# Mutating a helical minibinder against an ESAT-6-like protein

The target was an ESAT-6-like protein from Nocardiaceae. Its binding site was a long helical surface of aromatic and aliphatic side chains interspersed with polar and charged ones.

Target sequence: MGGELQVEVDRLREASRFAADRATAIRTELKKLDDTIGKELLVDGWQGRAASAYDESWLEWKHGAETIIAALEESSVNLAETATRYESRDSTNRDAISGLTGLDLP

Starting binder, with 63 residues and two helices: MNEEAEEKFKEIKKEIKKFQSRMGRRFAKAEGDPRGGLLARQAMKIFRKLKKAVEEIIKRLKS

Predicted starting complex, target first:
């Protein structure tokens, strides 16, 4: 595997791990905020028209945030798969060359 | 130099910015209650973290 290809594979894998780690951390923060809002706003007596309007905006916000986090997670997987694909393509090409030179067997 | 992956993350960044702007305006309507204002700011902080994460990924893919 050439030096330039290995650097690209490493870069893709590092970006994949960073994306997954950040998605997990932010999802945890989202869950903590969601729990806080559920307890503070809907249970402890913030009611009426303003609370209802906020609840609708919060649900839209939560859905959008979860969609973006999921896209980040999916992209993390895609980066790792791309790195593996680059490694496999390089391996396959190297094996084909070796096969040609290995035909000198007894 | 993963241009396909980089472009995907630029798209995610653009979606975050669109959603951040829309939700900022919607949460402003709830700021008539101090609790709504505080929680809106906490929610928008999560968007800033998402955007910073995407920006860092793009940098790493360019390096």
């Amino acid at each position: 595997m050439g030096g330039e290809l290995q650097v690209e594979v490493d870069r893709l894998r590092e970006a994949s791990r960073f994306a997954a780690d950040r998605a997990t951390a932010i999802r945890t923060e989202l869950k903590k905020l969601d729990d806080t809002i559920g307890k503070e706003l809907l249970v402890d007596g913030w009611q009426g028209r303003a609370a209802s309007a906020y609840d609708e905006s919060w649900l839209e916000w939560k859905h959008g945030a979860e969609t973006i986090i999921a896209a980040l997670e999916e992209s993390s997987v895609n980066l790792a798969e791309t790195a593996t694909r680059y490694e496999s393509r390089d391996s396959t090409n190297r094996d084909a060359i070796s096969g040609l030179t290995g035909l000198d067997l007894p | 130099m993963n241009e396909e992956a980089e472009e995907k993350f630029k798209e995610i960044k653009k979606e975050i910015k669109k959603f951040q702007s829309r939700m900022g305006r919607r949460f402003a309507k709830a700021e008539g209650d101090p609790r709504g204002g505080l929680l809106a700011r906490q929610a928008m902080k999560i968007f800033r973290k998402l955007k910073k994460a995407v920006e860092e990924i793009i940098k790493r893919l360019k390096s």

The structures and outcomes described here came from a structural model, so they are plausible predictions that have not been checked by experiment. Each mutant was made from the working design, the best binder so far, and its mutations were carried forward only if computed binding went up. Residues belong to the binder unless marked as the target's.

## Arg35Gly

Arg35, at the start of the second helix, rested against target Trp46. With glycine there, computed binding went up, and the mutation entered the working design.

Gly35 had no lasting partner, and Asp33 lost its hydrogen bond to target Trp46. However, Leu39 and Ala43 now met target Trp58, and the Ala43 backbone formed a hydrogen bond to target Trp61. Removing the long side chain may have let the helix settle against these two tryptophans.

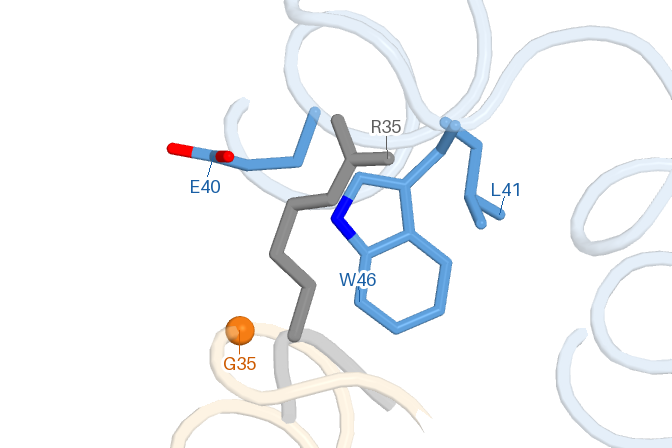
Arg35Gly, with the old side chain in gray, the new residue in orange, and target Glu40, Leu41 and Trp46 in blue. These views use one predicted model apiece and draw its polar contacts as dashes; the text goes by what most predictions agree on, which may be fewer bonds.

## Phe27Ile, Ala43Asn and Ala53Val

Phe27 lay against target Ser57, Trp58 and Trp61, Ala43 against the same tryptophans, and Ala53 against target Arg22. This mutant was predicted to bind far more weakly.

Ile27 made no stable contact, Asn43 lacked the backbone hydrogen bond, and Val53 added target Phe18 and Leu72. Losing an aromatic ring or crowding a polar amide against the tryptophans could each have been costly.

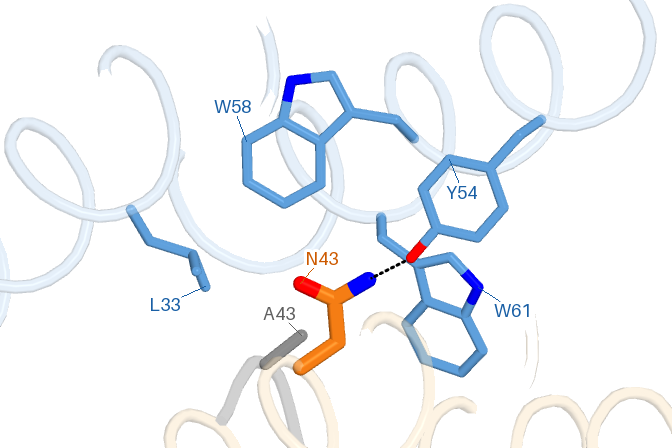
Ala43Asn with target Leu33, Tyr54, Trp58 and Trp61.

## Lys8Glu, Ala53Val and Leu61Ile

Lys8 grazed target Ser75, Ala53 met target Arg22, and Leu61 sat against target Ala15. Predicted binding tightened, and all three mutations joined Arg35Gly in the working design.

Glu8 formed hydrogen bonds to target Ser75 and Asn78, and Val53 extended to target Leu72, while Ile61 made only glancing contacts. The hydrogen bonds or the extra hydrophobic bulk may have helped, but their contributions could not be separated.

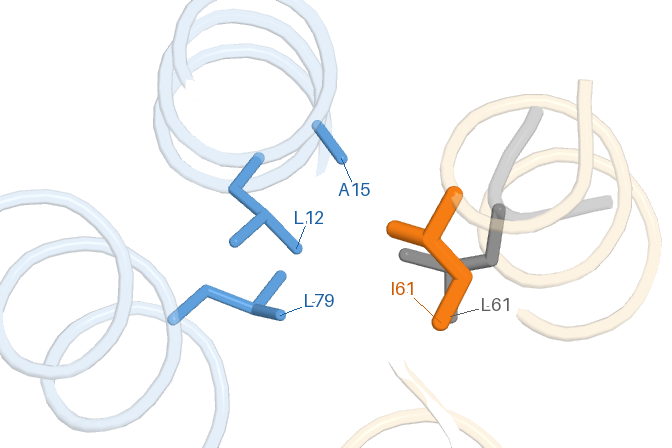
Leu61Ile with target Leu12, Ala15 and Leu79.

## Leu39Phe

Leu39, early in the second helix, touched target Ile37 and Trp58. Computed binding went down with phenylalanine. The ring met target Leu33, Thr36 and Ile37 but left Trp58, suggesting that it could not fit where leucine had.

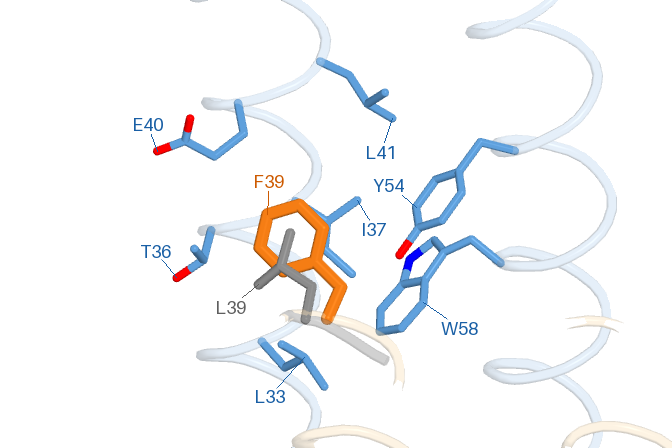
Leu39Phe with target residues including Leu33, Thr36, Ile37 and Trp58.

## Met1Val, Phe27Ile and Val53Trp

Met1 touched target Glu8 and Tyr86, Phe27 covered target Ser57, Trp58 and Trp61, and Val53 met target Arg22 and Leu72. Computed binding fell steeply.

The binder could not be placed reliably, leaving no new contacts to interpret. Ring loss at position 27 was again a suspect, as was excess bulk at 53.

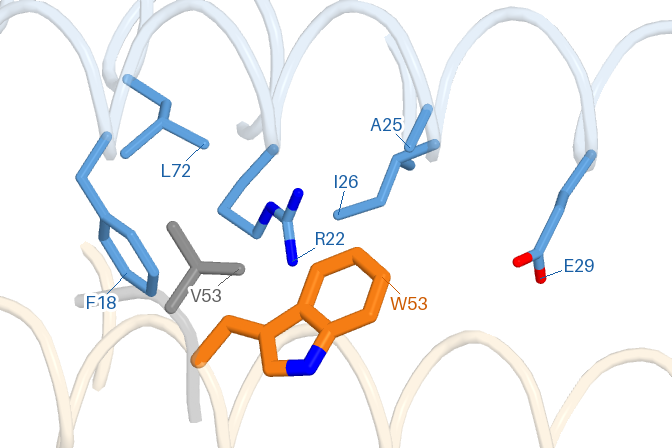
Val53Trp with target residues including Phe18, Arg22, Ile26 and Leu72.

## Phe19Leu, Gln42Glu and Ile46Val

Phe19 lay over target Gly64 and Ile68, Gln42 against target Leu33, and Ile46 against target Ile26 and Glu29. Predicted binding stayed about level, so the working design stood.

Leu19 and Glu42 kept the same partners, while Val46 switched to target Trp61. These positions seemed tolerant of related side chains, although opposing effects could have cancelled.

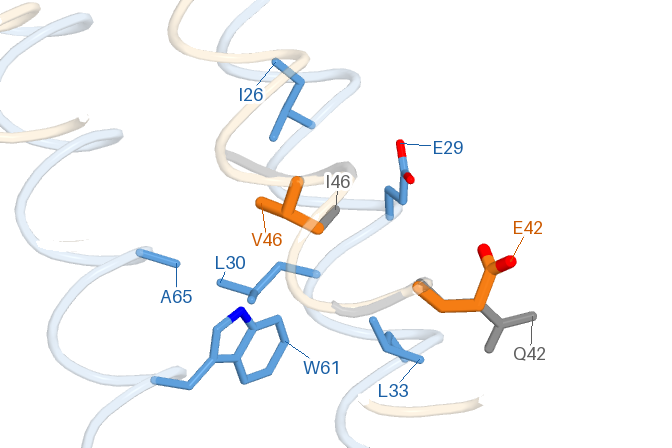
Ile46Val and Gln42Glu with target residues including Ile26, Glu29, Leu33 and Trp61.

## Met23Trp

Met23, in the first helix, fitted against target Ser57, Glu60 and Trp61. The mutant was predicted to bind more weakly.

Trp23 kept those partners, but Arg22 lost its salt bridge to target Glu60, and Phe27 and Ala43 parted from target Trp58. The rigid indole probably displaced neighbors that flexible methionine had accommodated.

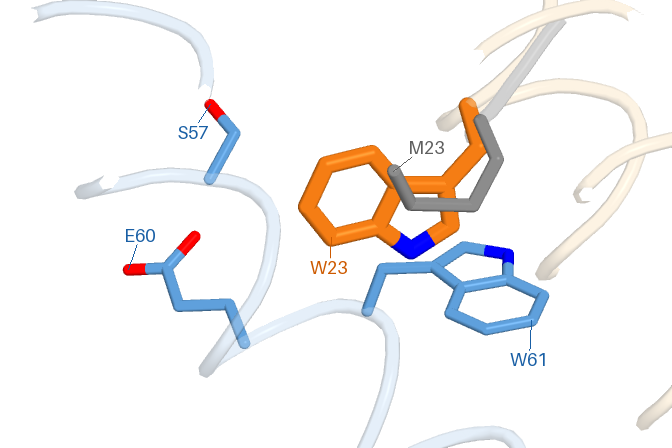
Met23Trp with target Ser57, Glu60 and Trp61.

## Phe27Leu, Lys49Tyr and Arg60Gln

Phe27 faced target Trp58 and Trp61, Lys49 formed a salt bridge with target Glu29, and Arg60 leaned on target Phe18. A large drop in computed binding followed.

No dependable arrangement of the complex emerged, so contacts could not explain the drop. Removing the ring at 27 or the two positive charges might have contributed.

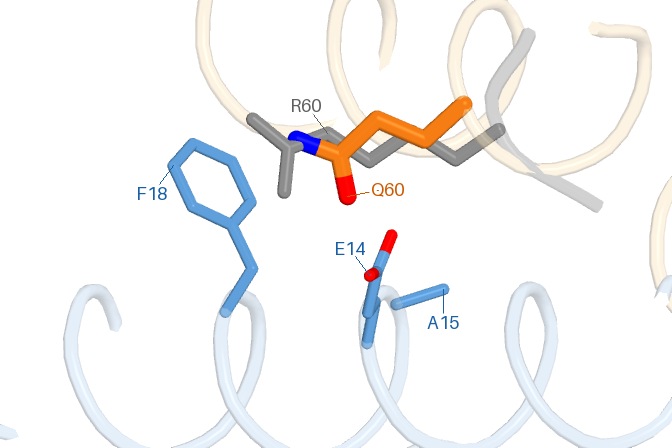
Arg60Gln with target Glu14, Ala15 and Phe18.

## Ile57Thr

Ile57, late in the second helix, contacted target Phe18 and Ala19. Threonine lowered computed binding.

Thr57 retained only the alanine, and farther away Phe27 and Ala43 lost target Trp58. A smaller, polar side chain likely covered this hydrophobic patch less well.

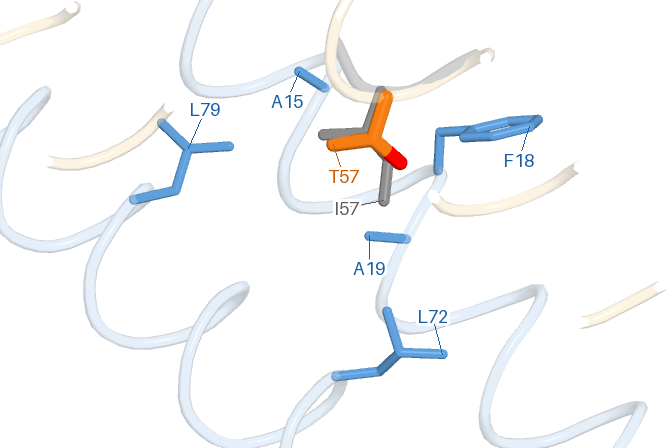
Ile57Thr with target Ala15, Phe18, Ala19, Leu72 and Leu79.

## Arg22Gly, Glu56Asp and Lys62Ile

The binder's Arg22 paired with target Glu60, Glu56 rested on target Phe18, and Lys62 brushed target Arg11. Much weaker binding was predicted.

Asp56 and Ile62 kept their partners, but the salt bridge at 22 vanished, as did hydrogen bonds from Arg26 to target Ser57 and from Ala43 to target Trp61. Glycine, which removed a charge and tends to loosen the middle of a helix, was a likely cause, though it was not tested alone.

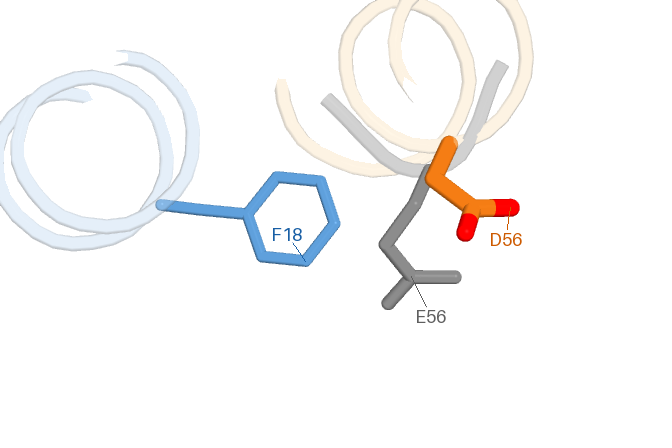
Glu56Asp beside target Phe18.

## Ile16Val, Arg22Lys and Arg60Lys

Ile16 touched target Ile68, Arg22 bridged to target Glu60, and Arg60 met target Phe18. Computed binding hardly moved.

Each replacement preserved its interaction, and Lys60 added a salt bridge to target Glu14, while Val53 lost target Leu72. Either positive side chain appeared adequate at position 22.

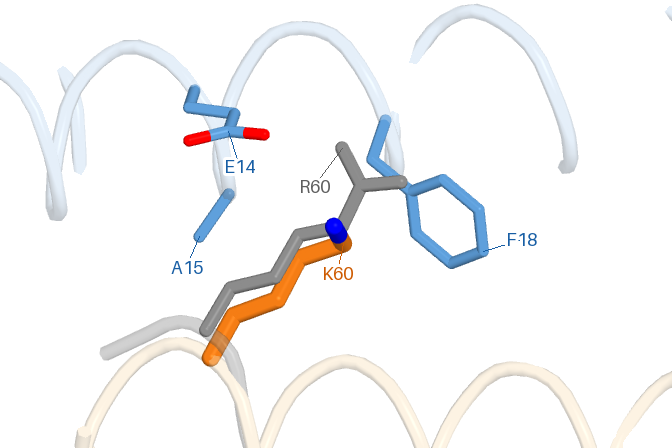
Arg60Lys with target Glu14, Ala15 and Phe18.

## Glu8Asp, Ile12Leu and Ala40Ser

The binder's Glu8 hydrogen-bonded to target Ser75 and Asn78, Ile12 sat on target Ala71, and Ala40 skimmed target Trp58. Together the mutations reduced computed binding.

Asp8 lost the hydrogen bonds, perhaps because it was one carbon shorter. Leu12 kept its partner and Ser40 grazed target Tyr54, while Phe27 and Leu39 lost target Trp58. No single mutation could be blamed.

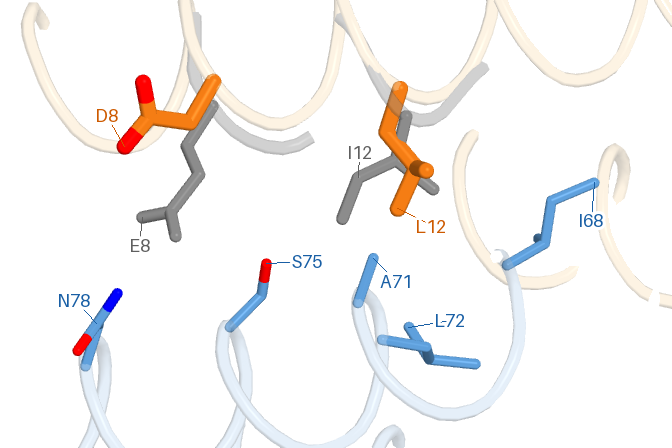
Ile12Leu and Glu8Asp with target Ile68, Ala71, Leu72, Ser75 and Asn78.

## Glu8Phe, Phe9Val and Phe27Ile

Glu8 engaged target Ser75 and Asn78, Phe9 spanned target Leu72, Ser75 and Leu79, and Phe27 covered target Ser57, Trp58 and Trp61. Computed binding went down sharply.

Phe8 lay against target Glu74 and Ser75 without hydrogen bonds, while Val9 and Ile27 scarcely reached the target. Every mutant lacking Phe27 had suffered a large predicted loss, which implicated its ring, although other mutations always accompanied its removal.

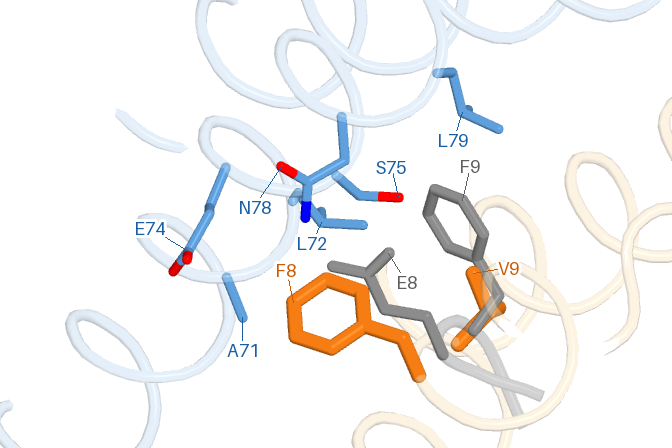
Glu8Phe and Phe9Val with target residues including Leu72, Glu74, Ser75 and Asn78.

## Arg60Lys

Arg60, near the end of the second helix, lay along target Phe18. Lysine alone left predicted binding essentially unchanged.

Lys60 kept that contact, reached target Ala15 and again paired with target Glu14. Salt bridges near an interface's edge often yield little because water competes for both charges, which may have applied here.

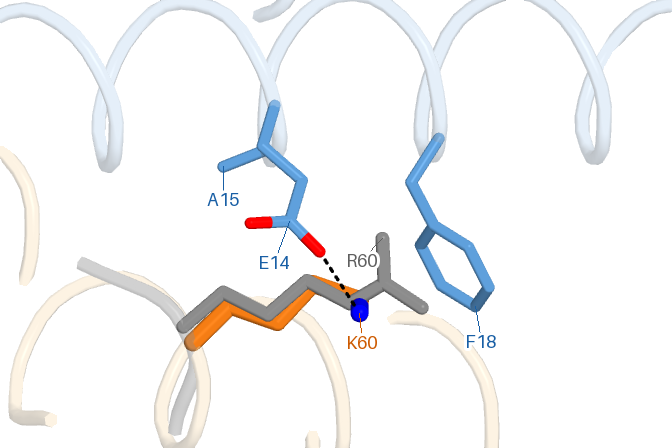
Arg60Lys beside target Glu14, Ala15 and Phe18.

## Ile12Thr

Ile12, in the first helix, covered target Ala71. With threonine, the binder was predicted to bind more weakly.

Thr12 found no consistent partner, and both Phe9 and Val53 lost target Leu72. Isoleucine's hydrophobic bulk probably supported the surrounding packing as well as its own contact.

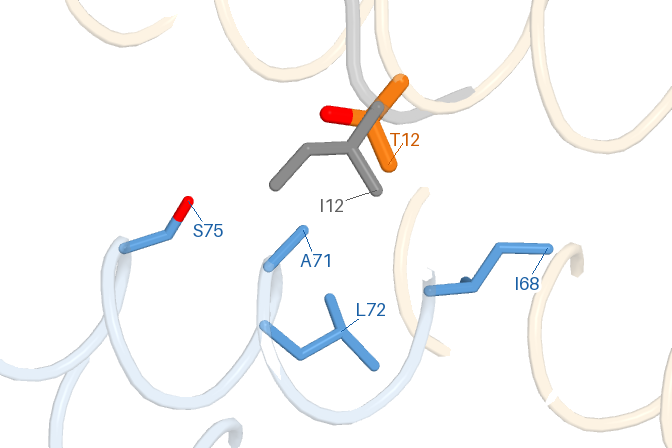
Ile12Thr with target Ile68, Ala71, Leu72 and Ser75.

## Phe9Leu

Phe9 stretched across target Leu72, Ser75 and Leu79. Computed binding held roughly steady with leucine.

Leu9 only brushed target Ser75, and Glu8 lost its hydrogen bond to that serine. The thinner contacts did not explain the result, and these interactions may have contributed little.

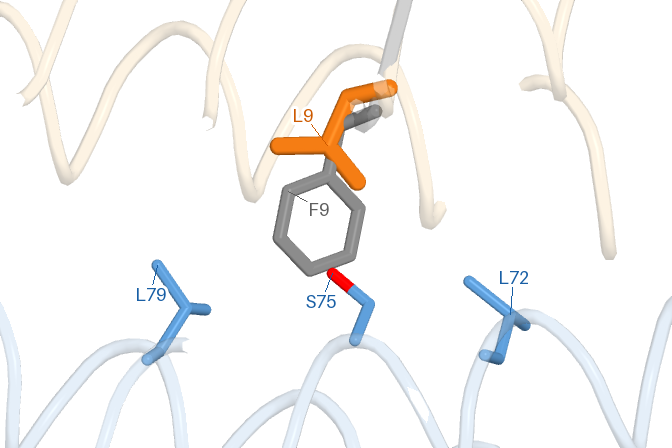
Phe9Leu with target Leu72, Ser75 and Leu79.

## Phe19Pro

Phe19, midway along the first helix, covered target Gly64 and Ile68. Proline sent computed binding far down.

Pro19 just reached target Ile68, Met23 and Arg26 lost target Ser57, and Phe27 lost target Trp58. Leucine had been tolerated here in combination, so the likely problem was helix distortion, since proline lacks the backbone amide hydrogen that helices use for hydrogen bonding.

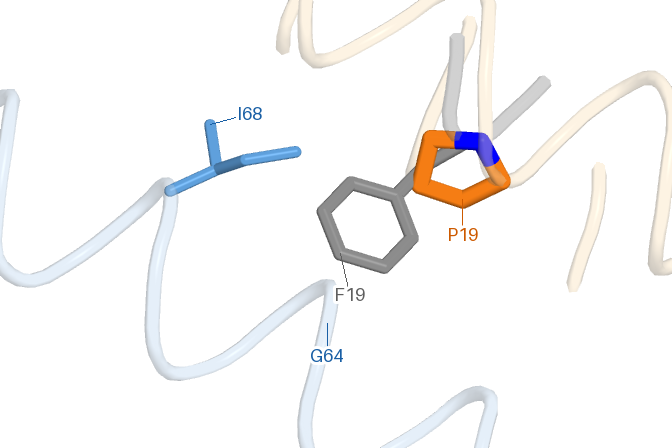
Phe19Pro with target Gly64 and Ile68.

## Ala5Leu, Ala30Asn and Ile57Asn

Ala5 grazed target Leu79, Ala30 met target Tyr54, and Ile57 touched target Phe18 and Ala19. The prediction was for far weaker binding.

The binder's placement was too uncertain to assign contacts. A polar residue at 57 may have hurt, as threonine had, but the other mutations could also have mattered.

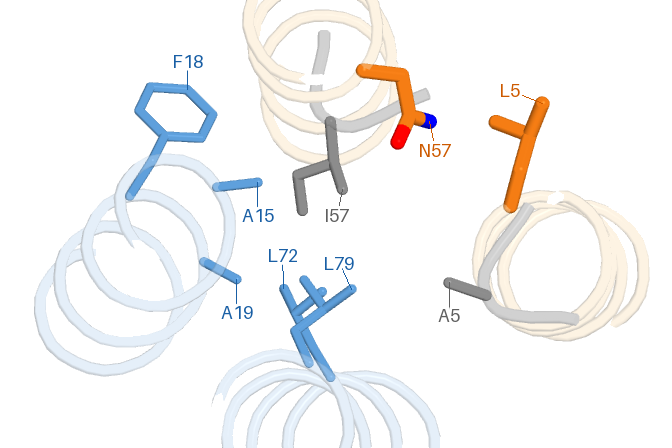
Ile57Asn and Ala5Leu, overlaid on the working design's pose, with target Ala15, Phe18, Ala19, Leu72 and Leu79.

## The resulting design and what the target favored

The best design carried Arg35Gly, Lys8Glu, Ala53Val and Leu61Ile. It had a confidently modelled interface and was predicted to bind more tightly than the starting binder.

Final sequence: MNEEAEEEFKEIKKEIKKFQSRMGRRFAKAEGDPGGGLLARQAMKIFRKLKKVVEEIIKRIKS

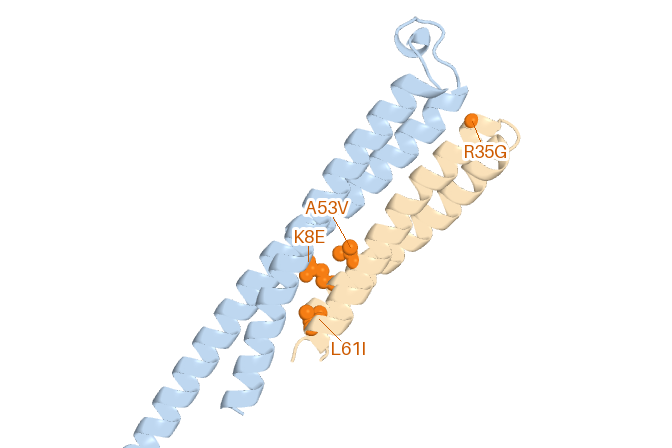
The whole final complex, with the target in pale blue, the binder in pale orange, and side chains that differ from the start as orange spheres.

The predictions favored a close fit around target Trp58 and Trp61, supplied by flexible Met23, aliphatic Leu39 and, judging from combined mutants, aromatic Phe27 and small Ala43. Glycine at 35 appeared to assist that fit. Farther along, they favored hydrophobic side chains at 12 and 57, facing target Ala71 and Phe18. Less directly, they supported valine at 53, glutamate at 8, and positive charges at 22 and 49 opposite target Glu60 and Glu29.

Conservative changes at 9, 16, 19, 42, 46 and 60, several tested only in combination, made little predicted difference. The predictions argued against large rings at 23 and 39, polar residues at 12 and 57, proline within the first helix, and probably also glycine at 22 and the loss of Phe27.